The target is a lumazine-binding protein from Xanthomonadales.

Target sequence: MNSHRDVLDVAQKYLRGIYIGGSATLHEVFRESARVEDIVTGAFRSRSAAEYIATVASRQSPFAGGEEFAMAPTSITVLGDMAVVTADLRFLGNNYFNVLSFLRDNGRWGIAHKLFGSPRR

Starting antibody Fv, numbered sequentially along each chain: VH: EVQLVQSGAEVKKPGESLKISCKGSGYSFLGHVTAWVRQMPGKGLEWMGMINAYFSEIRYSPSFQGQVTISADKSITTAYLQWSSLKASDTAMYYCARYGTIGRGSLEYWGQGTLVTVSS VL: DIVMTQTPLSSPVTLGQPASISCRSSQSLVDSNGDNSVSWLQQRPGQPPRLLIYKVSNRASGVPDRFSGSGAGTDFTLKISRVEAEDVGVYYCMQKYDLLLTFGGGTKVEIK

Here is the predicted structure of the unmutated complex.
């Protein structure tokens, strides 16, 4: 119960960070060593958390565009000091699926890895 | 059906405070973005700012930053526009409006307006 | 600062004749996806604004097909193919750029 709630709180802060394009918010939820990986553009991309956050902060955010908040966790699994959260995100006319891997380190949950994709066909 | 219902007309004196409301219904109020728009007598429309109530995220037009306060009460699906000290130049019609669905970037649904008259 | 300039300020039109309203922005309104976010509002006398056109040319629900929008870059147009009595009012172009939403100054359409 407490660990599930703690992980969900971090995941929701992550979603807020994506919605507002908030560099500070996203830096709080990503581990410094985290990687963000995808094939959304048709080519494999692997970025550090810092590189990914800079990209998010440099574009017009969903909130700045007046878009509704249409993002939600879809599943959560907690196993000791690790967790996985999946989430559906819809913005800028696209659907995205996120797989967020978490670690608890020194009593803090942080995102260790983000994998994401967008539906095709 | 999507509805935005605003509080009634106000007659005030300079220096008085005022808080007007916009109640949203027929949609997920928390998820959507609500804007406030001013229309001075005989003039055009001016975007004042916007709020997402789920995160309490607020943005103001530079012209209105520090002049008004935008807020919301999520428990009653209501957005607010507030002045701490009204001026005669605040006499105007005030509209709330909701942005459309993702990707439209437009103010799609409008409240009926709240007329604010500030005079000595 | 983005400035939206509408012309004409007033458009008296004979019933059943076309009307054309221009909106010019001080800089290009194309976003990173190549899309324009220009919209058109109608405000009938004594009423709140009503969305007519979004994203340059898409009619909002319930808007008659006599209304059409076009344009690109900095120049945008709203056309009414055959003006009816109910079309009297003020028309505003509207655009979003970053956090700011900017309106044109308005064009009054009236029957002469």
């Amino acid at each position: 119960m407490n660990s599930h709630r703690d992980v969900l709180d971090v995941a929701q802060k992550y979603l807020r960070g994506i919605y507002i394009g908030g560099s500070a918010t996203l830096h709080e939820v990503f581990r410094e060593s985290a990687r963000v990986e995808d094939i959304v553009t048709g080519a494999f991309r692997s970025r550090s958390a810092a590189e990914y956050i800079a990209t998010v902060a440099s574009r017009q955010s969903p909130f700045a565009g007046g878009e509704e908040f249409a993002m939600a966790p879809t599943s959560i699994t907690v196993l000791g000091d690790m967790a996985v959260v999946t989430a559906d995100l819809r913005f800028l006319g696209n659907n995205y699926f996120n797989v967020l891997s978490f670690l608890r380190d020194n009593g803090r949950w942080g995102i260790a890895h983000k994998l994401f994709g967008s539906p095709r066909r | 059906e999507v509805q935005l219902v605003q509080s009634g007309a106000e007659v005030k004196k300079p220096g008085e405070s005022l808080k007007i409301s916009c109640k949203g219904s027929g949609y997920s109020f928390l998820g959507h973005v609500t804007a406030w728009v001013r229309q001075m007598p005989g003039k055009g429309l001016e975007w004042m700012g916007m709020i997402n109530a789920y995160f309490s995220e607020i943005r103001y037009s530079p012209s209105f930053q520090g002049q008004v306060t935008i807020s919301a009460d999520k428990s009653i699906t209501t957005a607010y526009l507030q002045w701490s000290s009204l001026k005669a130049s605040d006499t105007a019609m005030y509209y709330c409006a909701r942005y459309g669905t993702i990707g439209r970037g437009s103010l799609e649904y409008w409240g009926q307006g709240t007329l604010v008259t500030v005079s000595s | 600062d983005i400035v939206m300039t509408q012309t004409p300020l007033s458009s008296p039109v004979t019933l059943g004749q076309p009307a054309s309203i221009s909106c010019r922005s001080s800089q290009s309104l194309v976003d990173s996806n190549g899309d324009n976010s220009v919209s058109w509002l109608q405000q009938r006398p004594g009423q709140p604004p009503r969305l007519l056109i979004y994203k340059v040319s898409n009619r909002a629900s319930g808007v008659p097909d006599r209304f059409s929008g076009s344009g690109a870059g900095t120049d945008f147009t709203l056309k009414i193919s055959r003006v009816e009595a109910e079309d009297v009012g003020v028309y505003y172009c509207m655009q979003k750029y970053d956090l700011l939403l900017t309106f044109g100054g308005g064009t009054k359409v009236e029957i002469k």

All structures and binding outcomes here are computed predictions, not measurements.

## Design 1: VH E57A

The swap E57A in CDR-H2 is predicted to bind worse than the start. VH Glu57 forms a salt bridge with Arg16 on a target helix and lies against target Ile20 and Phe63. The variant cannot be placed reliably, but alanine presumably lacks both the charge and the reach for those contacts. Glu57 stays.

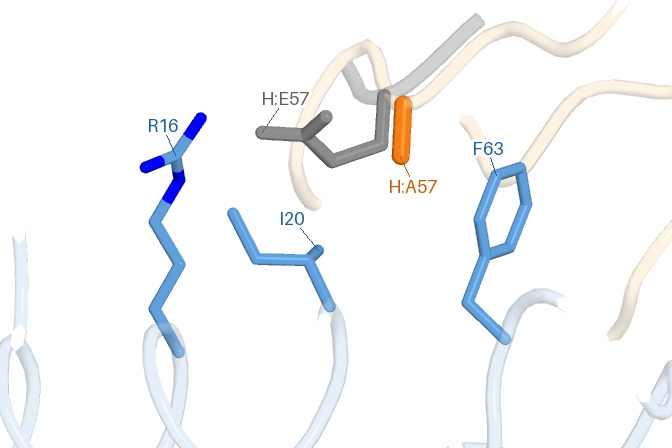
VH E57A beside target Arg16, Ile20 and Phe63, with the old side chain gray, the new one orange and target residues blue. Here and below, any dashes link polar atoms that lie close in one sampled model; only those that persist from model to model count as bonds in the text.

## Design 2: VH E57Y

Putting tyrosine at the same position, E57Y, gives a large predicted loss. Its placement is also uncertain. Tyrosine offers plenty of surface for target Ile20 and Phe63, but it cannot form the salt bridge to Arg16, and its ring may be too bulky here.

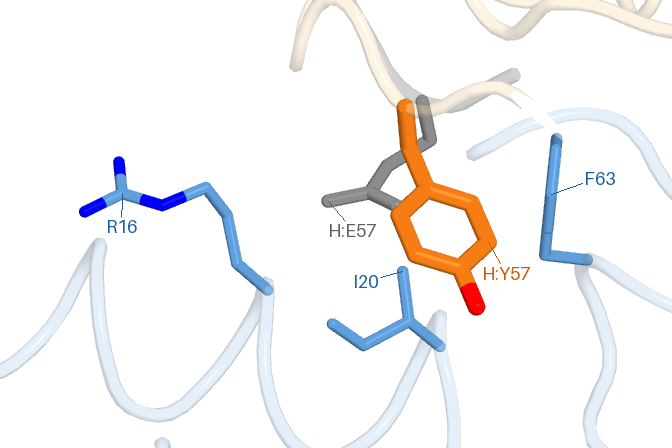
VH E57Y with target Arg16, Ile20 and Phe63.

## Design 3: VH F55Y

With F55Y, also in CDR-H2, the Fv is predicted to bind far worse. VH Phe55 rests against target Arg16, Tyr19 and Phe69, where helix and loop meet. There is no dependable geometry for the variant, but the added hydroxyl may be crowded, or buried without a partner.

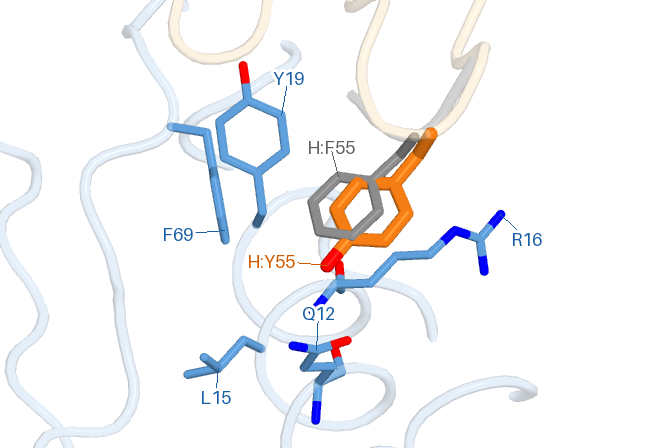
VH F55Y overlaid on the earlier pose, with target Gln12, Leu15, Arg16, Tyr19 and Phe69.

## Design 4: VH F55L

The smaller hydrophobic swap F55L brings a predicted loss. Leucine's contacts are unresolved, though it probably cannot cover target Arg16, Tyr19 and Phe69 as a flat ring does. Hydrophobicity alone seems insufficient, and VH Phe55 is retained.

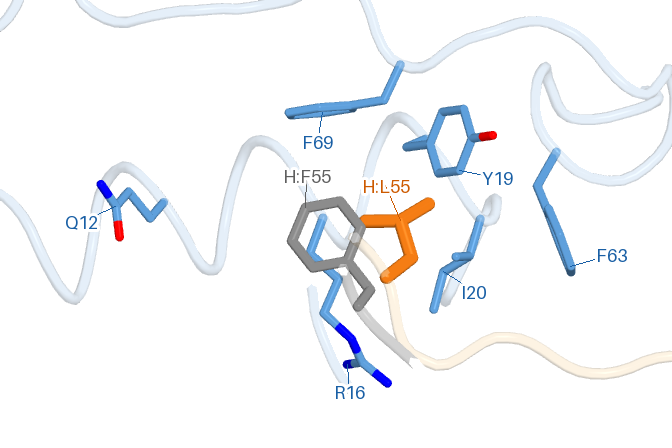
VH F55L overlaid on the earlier pose, near target Arg16, Tyr19, Phe63 and Phe69.

## Design 5: VH I102W

In CDR-H3, I102W leaves predicted binding about the same. VH Ile102 contacts target Glu67, Glu68, Arg90 and Phe91. Tryptophan keeps only Arg90 of these and adds Gly93, while neighbouring VH Gly103 gains a backbone hydrogen bond to target Glu67. It looks like an even trade, and the swap is not carried forward.

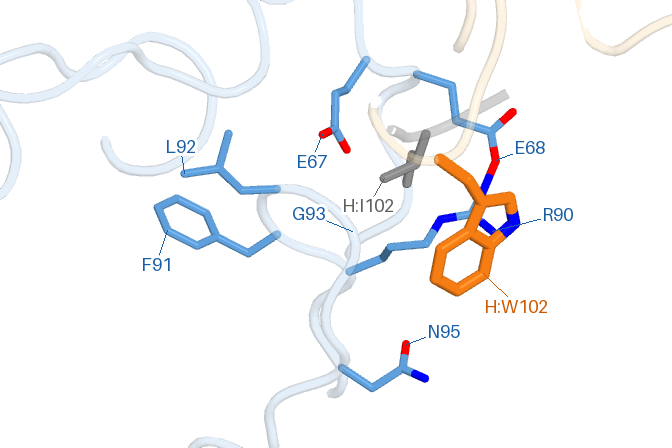
VH I102W among target Glu67, Glu68, Arg90, Phe91 and Gly93.

## Design 6: VH V33Q

The CDR-H1 swap V33Q is predicted to bind much worse. VH Val33 sits against target Phe63 and Gly66, a surface suited to a short nonpolar side chain. The variant has no trustworthy pose, but glutamine is plausibly too long and polar. The start remains the best design so far.

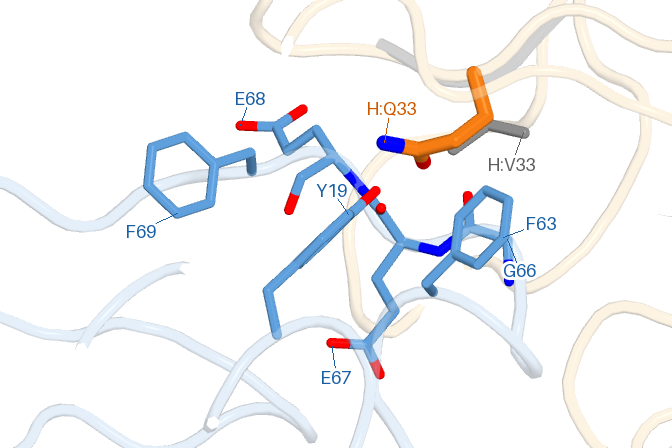
VH V33Q overlaid on the earlier pose, near target Tyr19, Phe63, Gly66 and Phe69.

## Design 7: VH N52L

Back in CDR-H2, N52L yields a predicted gain. VH Asn52 hydrogen-bonds to target Tyr19 and touches both Tyr19 and Phe63. Leucine gives up the hydrogen bond, keeps both packing partners and also reaches target Phe69. Among three aromatic rings, nonpolar surface appears to be worth more than the polar bond. VH Leu52 is carried forward.

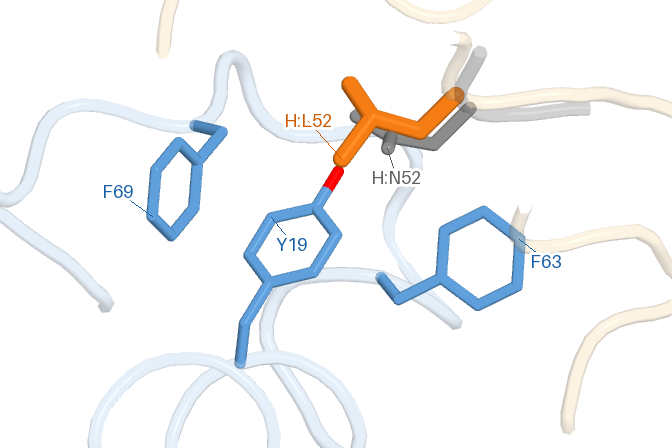
VH N52L with target Tyr19, Phe63 and Phe69.

## Design 8: VH F55D

Adding F55D to the Leu52 design causes a large predicted loss. In this background, the VH Phe55 ring lies against target Arg16 and Phe69. Aspartate could in principle pair with the arginine, but no reliable arrangement emerges. Together with tyrosine and leucine, it suggests that this site needs an unsubstituted aromatic ring.

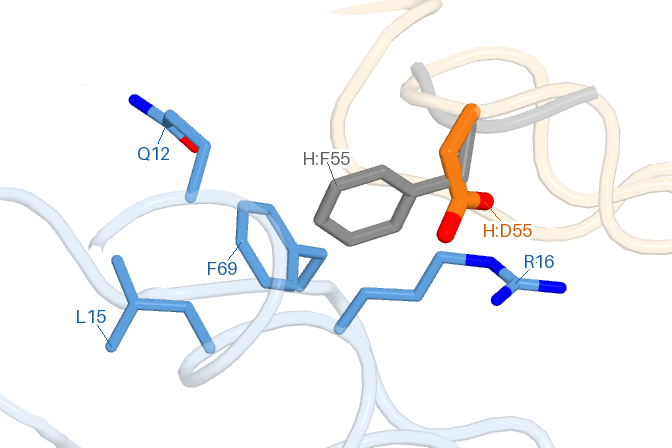
VH F55D overlaid on the earlier pose, with target Gln12, Leu15, Arg16 and Phe69.

## Design 9: VL L99A

With L99A in CDR-L3, the Fv is predicted to bind far better. Leucine and alanine both contact target Ala64, but with alanine the adjacent VL Asp98 recovers a backbone hydrogen bond to target Gln60 that the starting design also has. The smaller side chain may let the loop settle more comfortably, although one bond hardly explains so large an effect. This becomes the best design so far.

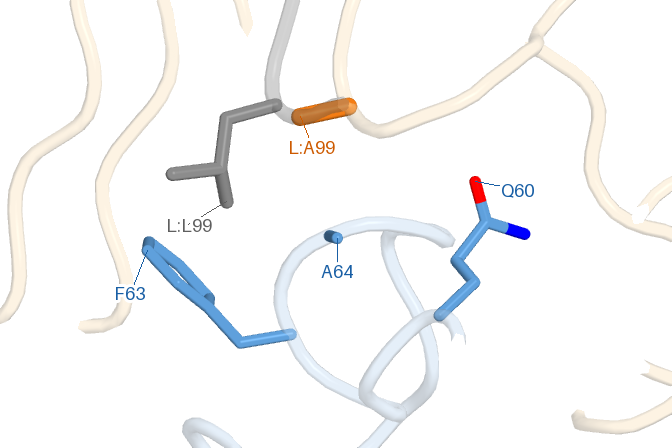
VL L99A with target Gln60, Phe63 and Ala64.

## Design 10: VH V33R

Arginine in CDR-H1, V33R, produces a large predicted loss. Valine's fit against target Phe63 and Gly66 gives way to an uncertain pose. As with glutamine, the likely trouble is a long polar side chain in a tight nonpolar space, so VH Val33 stays.

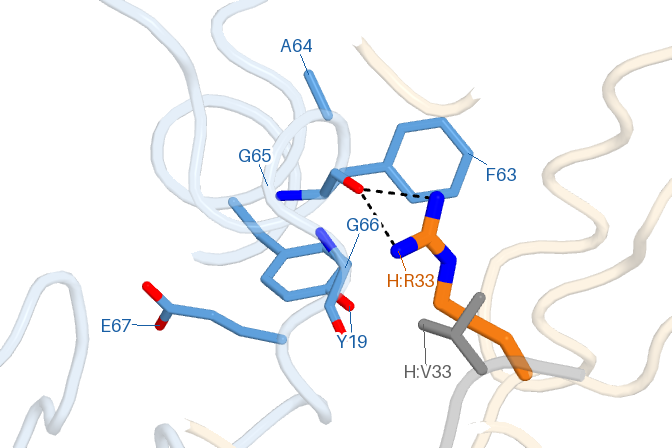
VH V33R near target Tyr19, Phe63, Gly65 and Gly66.

## Design 11: VH Y54R and Y99G

Pairing Y54R in CDR-H2 with Y99G in CDR-H3 gives a design predicted to bind far worse. VH Arg54 preserves tyrosine's hydrogen bond to target Gln12 and its contact with Phe69. VH Gly99, however, only grazes target Gly66, where the tyrosine packs, and VL Ala99 loses its contact with target Ala64. The contacts point toward the missing CDR-H3 ring, but neither swap is tested alone. Both are dropped.

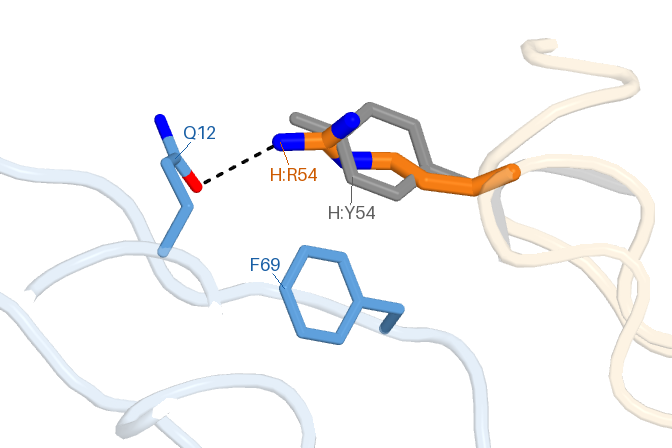
VH Y54R with target Gln12 and Phe69.

## Design 12: VH R104Y

The CDR-H3 swap R104Y is predicted to bind better. VH Arg104 has no consistent target contact, and tyrosine merely brushes target Gly65. More changes nearby: VH Thr101 now packs against target Glu68 and shares a main-chain hydrogen bond with it, and VL Lys96 hydrogen-bonds to target Gln60. The benefit may therefore be indirect, through the way CDR-H3 sits. VH Tyr104 is kept.

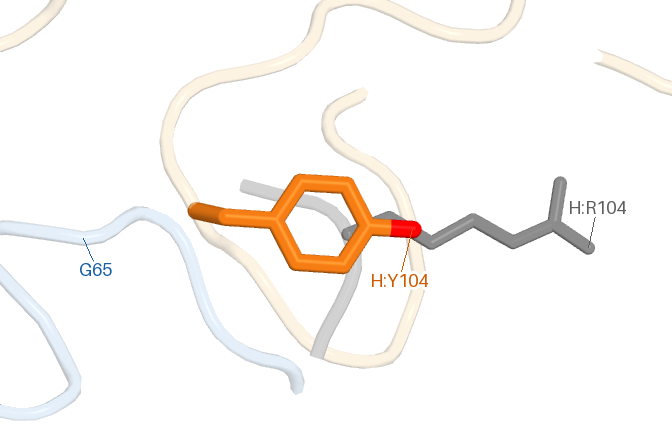
VH R104Y beside target Gly65, with the old binder overlaid on the new pose.

## Design 13: VH G31N and I102E

Together, G31N in CDR-H1 and I102E in CDR-H3 give a predicted gain. VH Asn31 retains glycine's main-chain hydrogen bond with target Phe69 and adds a side-chain bond to the same residue's backbone. At VH 102, isoleucine by now only skims target Glu67, as does glutamate. VH Tyr99 also gains contact with target Gly65. The extra hydrogen bond is a plausible cause, but the two swaps cannot be separated. Both go forward.

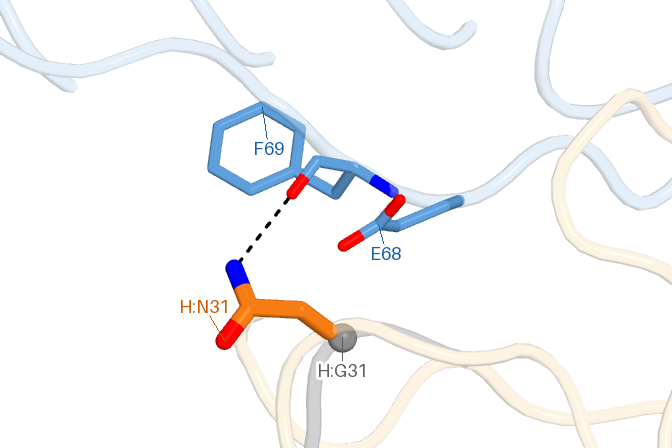
VH G31N with target Glu68 and Phe69.

## Design 14: VL S32Q

In CDR-L1, S32Q makes essentially no difference to predicted binding. Serine and glutamine both hydrogen-bond to the backbone of target Gln60. Glutamine also leans on target Arg59, but VL Asp31 loses its contact with Gln60, which may cancel the benefit. VL Ser32 stays.

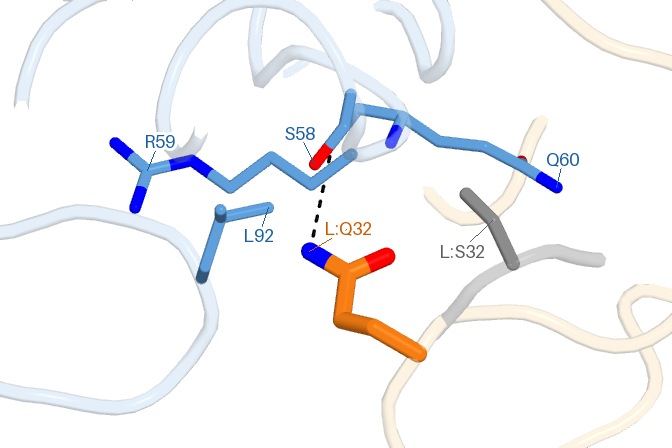
VL S32Q with target Ser58, Arg59, Gln60 and Leu92.

## Design 15: VH E57Q and Y99T

Combining E57Q in CDR-H2 with Y99T in CDR-H3 results in a large predicted loss. The pose is too uncertain to read new contacts. Glutamine lacks the charge that pairs with target Arg16, and threonine lacks the ring that covers target Gly65 and Gly66. Either or both could be responsible, and neither is kept.

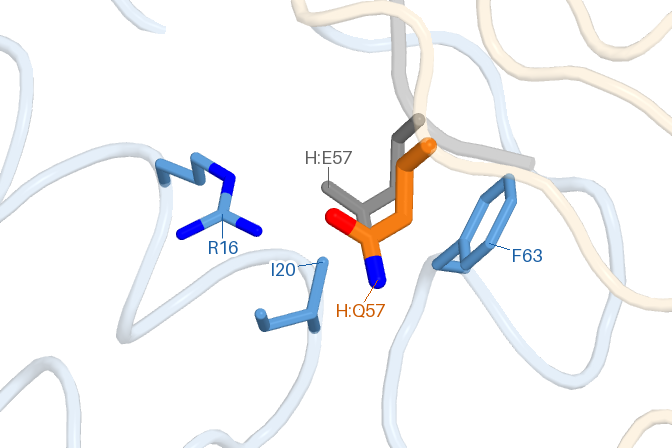
VH E57Q overlaid on the earlier pose, with target Arg16, Ile20 and Phe63.

## The best design and what the target favors

Design 13 is the best overall, carrying VH G31N, N52L, I102E and R104Y with VL L99A. It is predicted to bind far better than the start, and its interface is modelled with confidence.

Final sequence: VH: EVQLVQSGAEVKKPGESLKISCKGSGYSFLNHVTAWVRQMPGKGLEWMGMILAYFSEIRYSPSFQGQVTISADKSITTAYLQWSSLKASDTAMYYCARYGTEGYGSLEYWGQGTLVTVSS VL: DIVMTQTPLSSPVTLGQPASISCRSSQSLVDSNGDNSVSWLQQRPGQPPRLLIYKVSNRASGVPDRFSGSGAGTDFTLKISRVEAEDVGVYYCMQKYDALLTFGGGTKVEIK

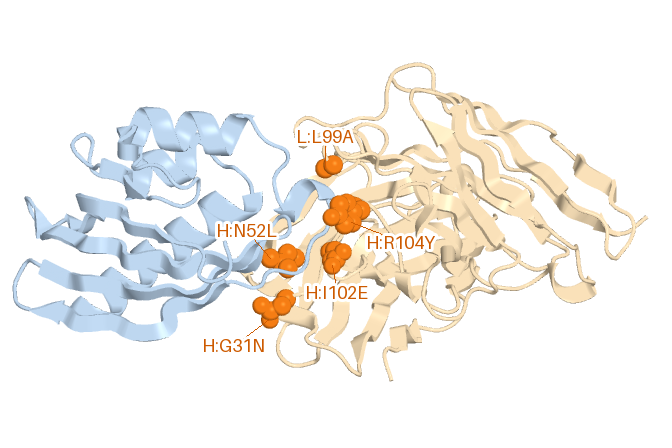
The whole final complex, with the target pale blue, the binder pale orange and side chains that differ from the start as orange spheres.

The predictions favor a binder that grips the target from Gln60 to Phe69, along with the helix bearing Gln12, Arg16 and Tyr19. CDR-H2 does best with nonpolar VH Leu52 among the target's aromatic rings, VH Phe55 against Arg16 and Phe69, and acidic VH Glu57 paired with Arg16. Small nonpolar side chains are preferred at VH Val33 and VL Ala99, which face target Phe63, Gly66 and Ala64.

The target's backbone offers further hydrogen bonds: Phe69 to VH Asn31, Glu68 to VH Thr101, Gly65 to VH Tyr104 and Gly105, and Gln60 to VL Ser32 and Asn33. VH Tyr99 over the target's two glycines seems worth keeping, though it is only changed in paired swaps. VH 102 and VL 32 appear more tolerant.

The predictions argue against long polar residues at VH 33, leucine's bulk at VL 99, removing the charge at VH 57, and replacing VH Phe55, even with tyrosine.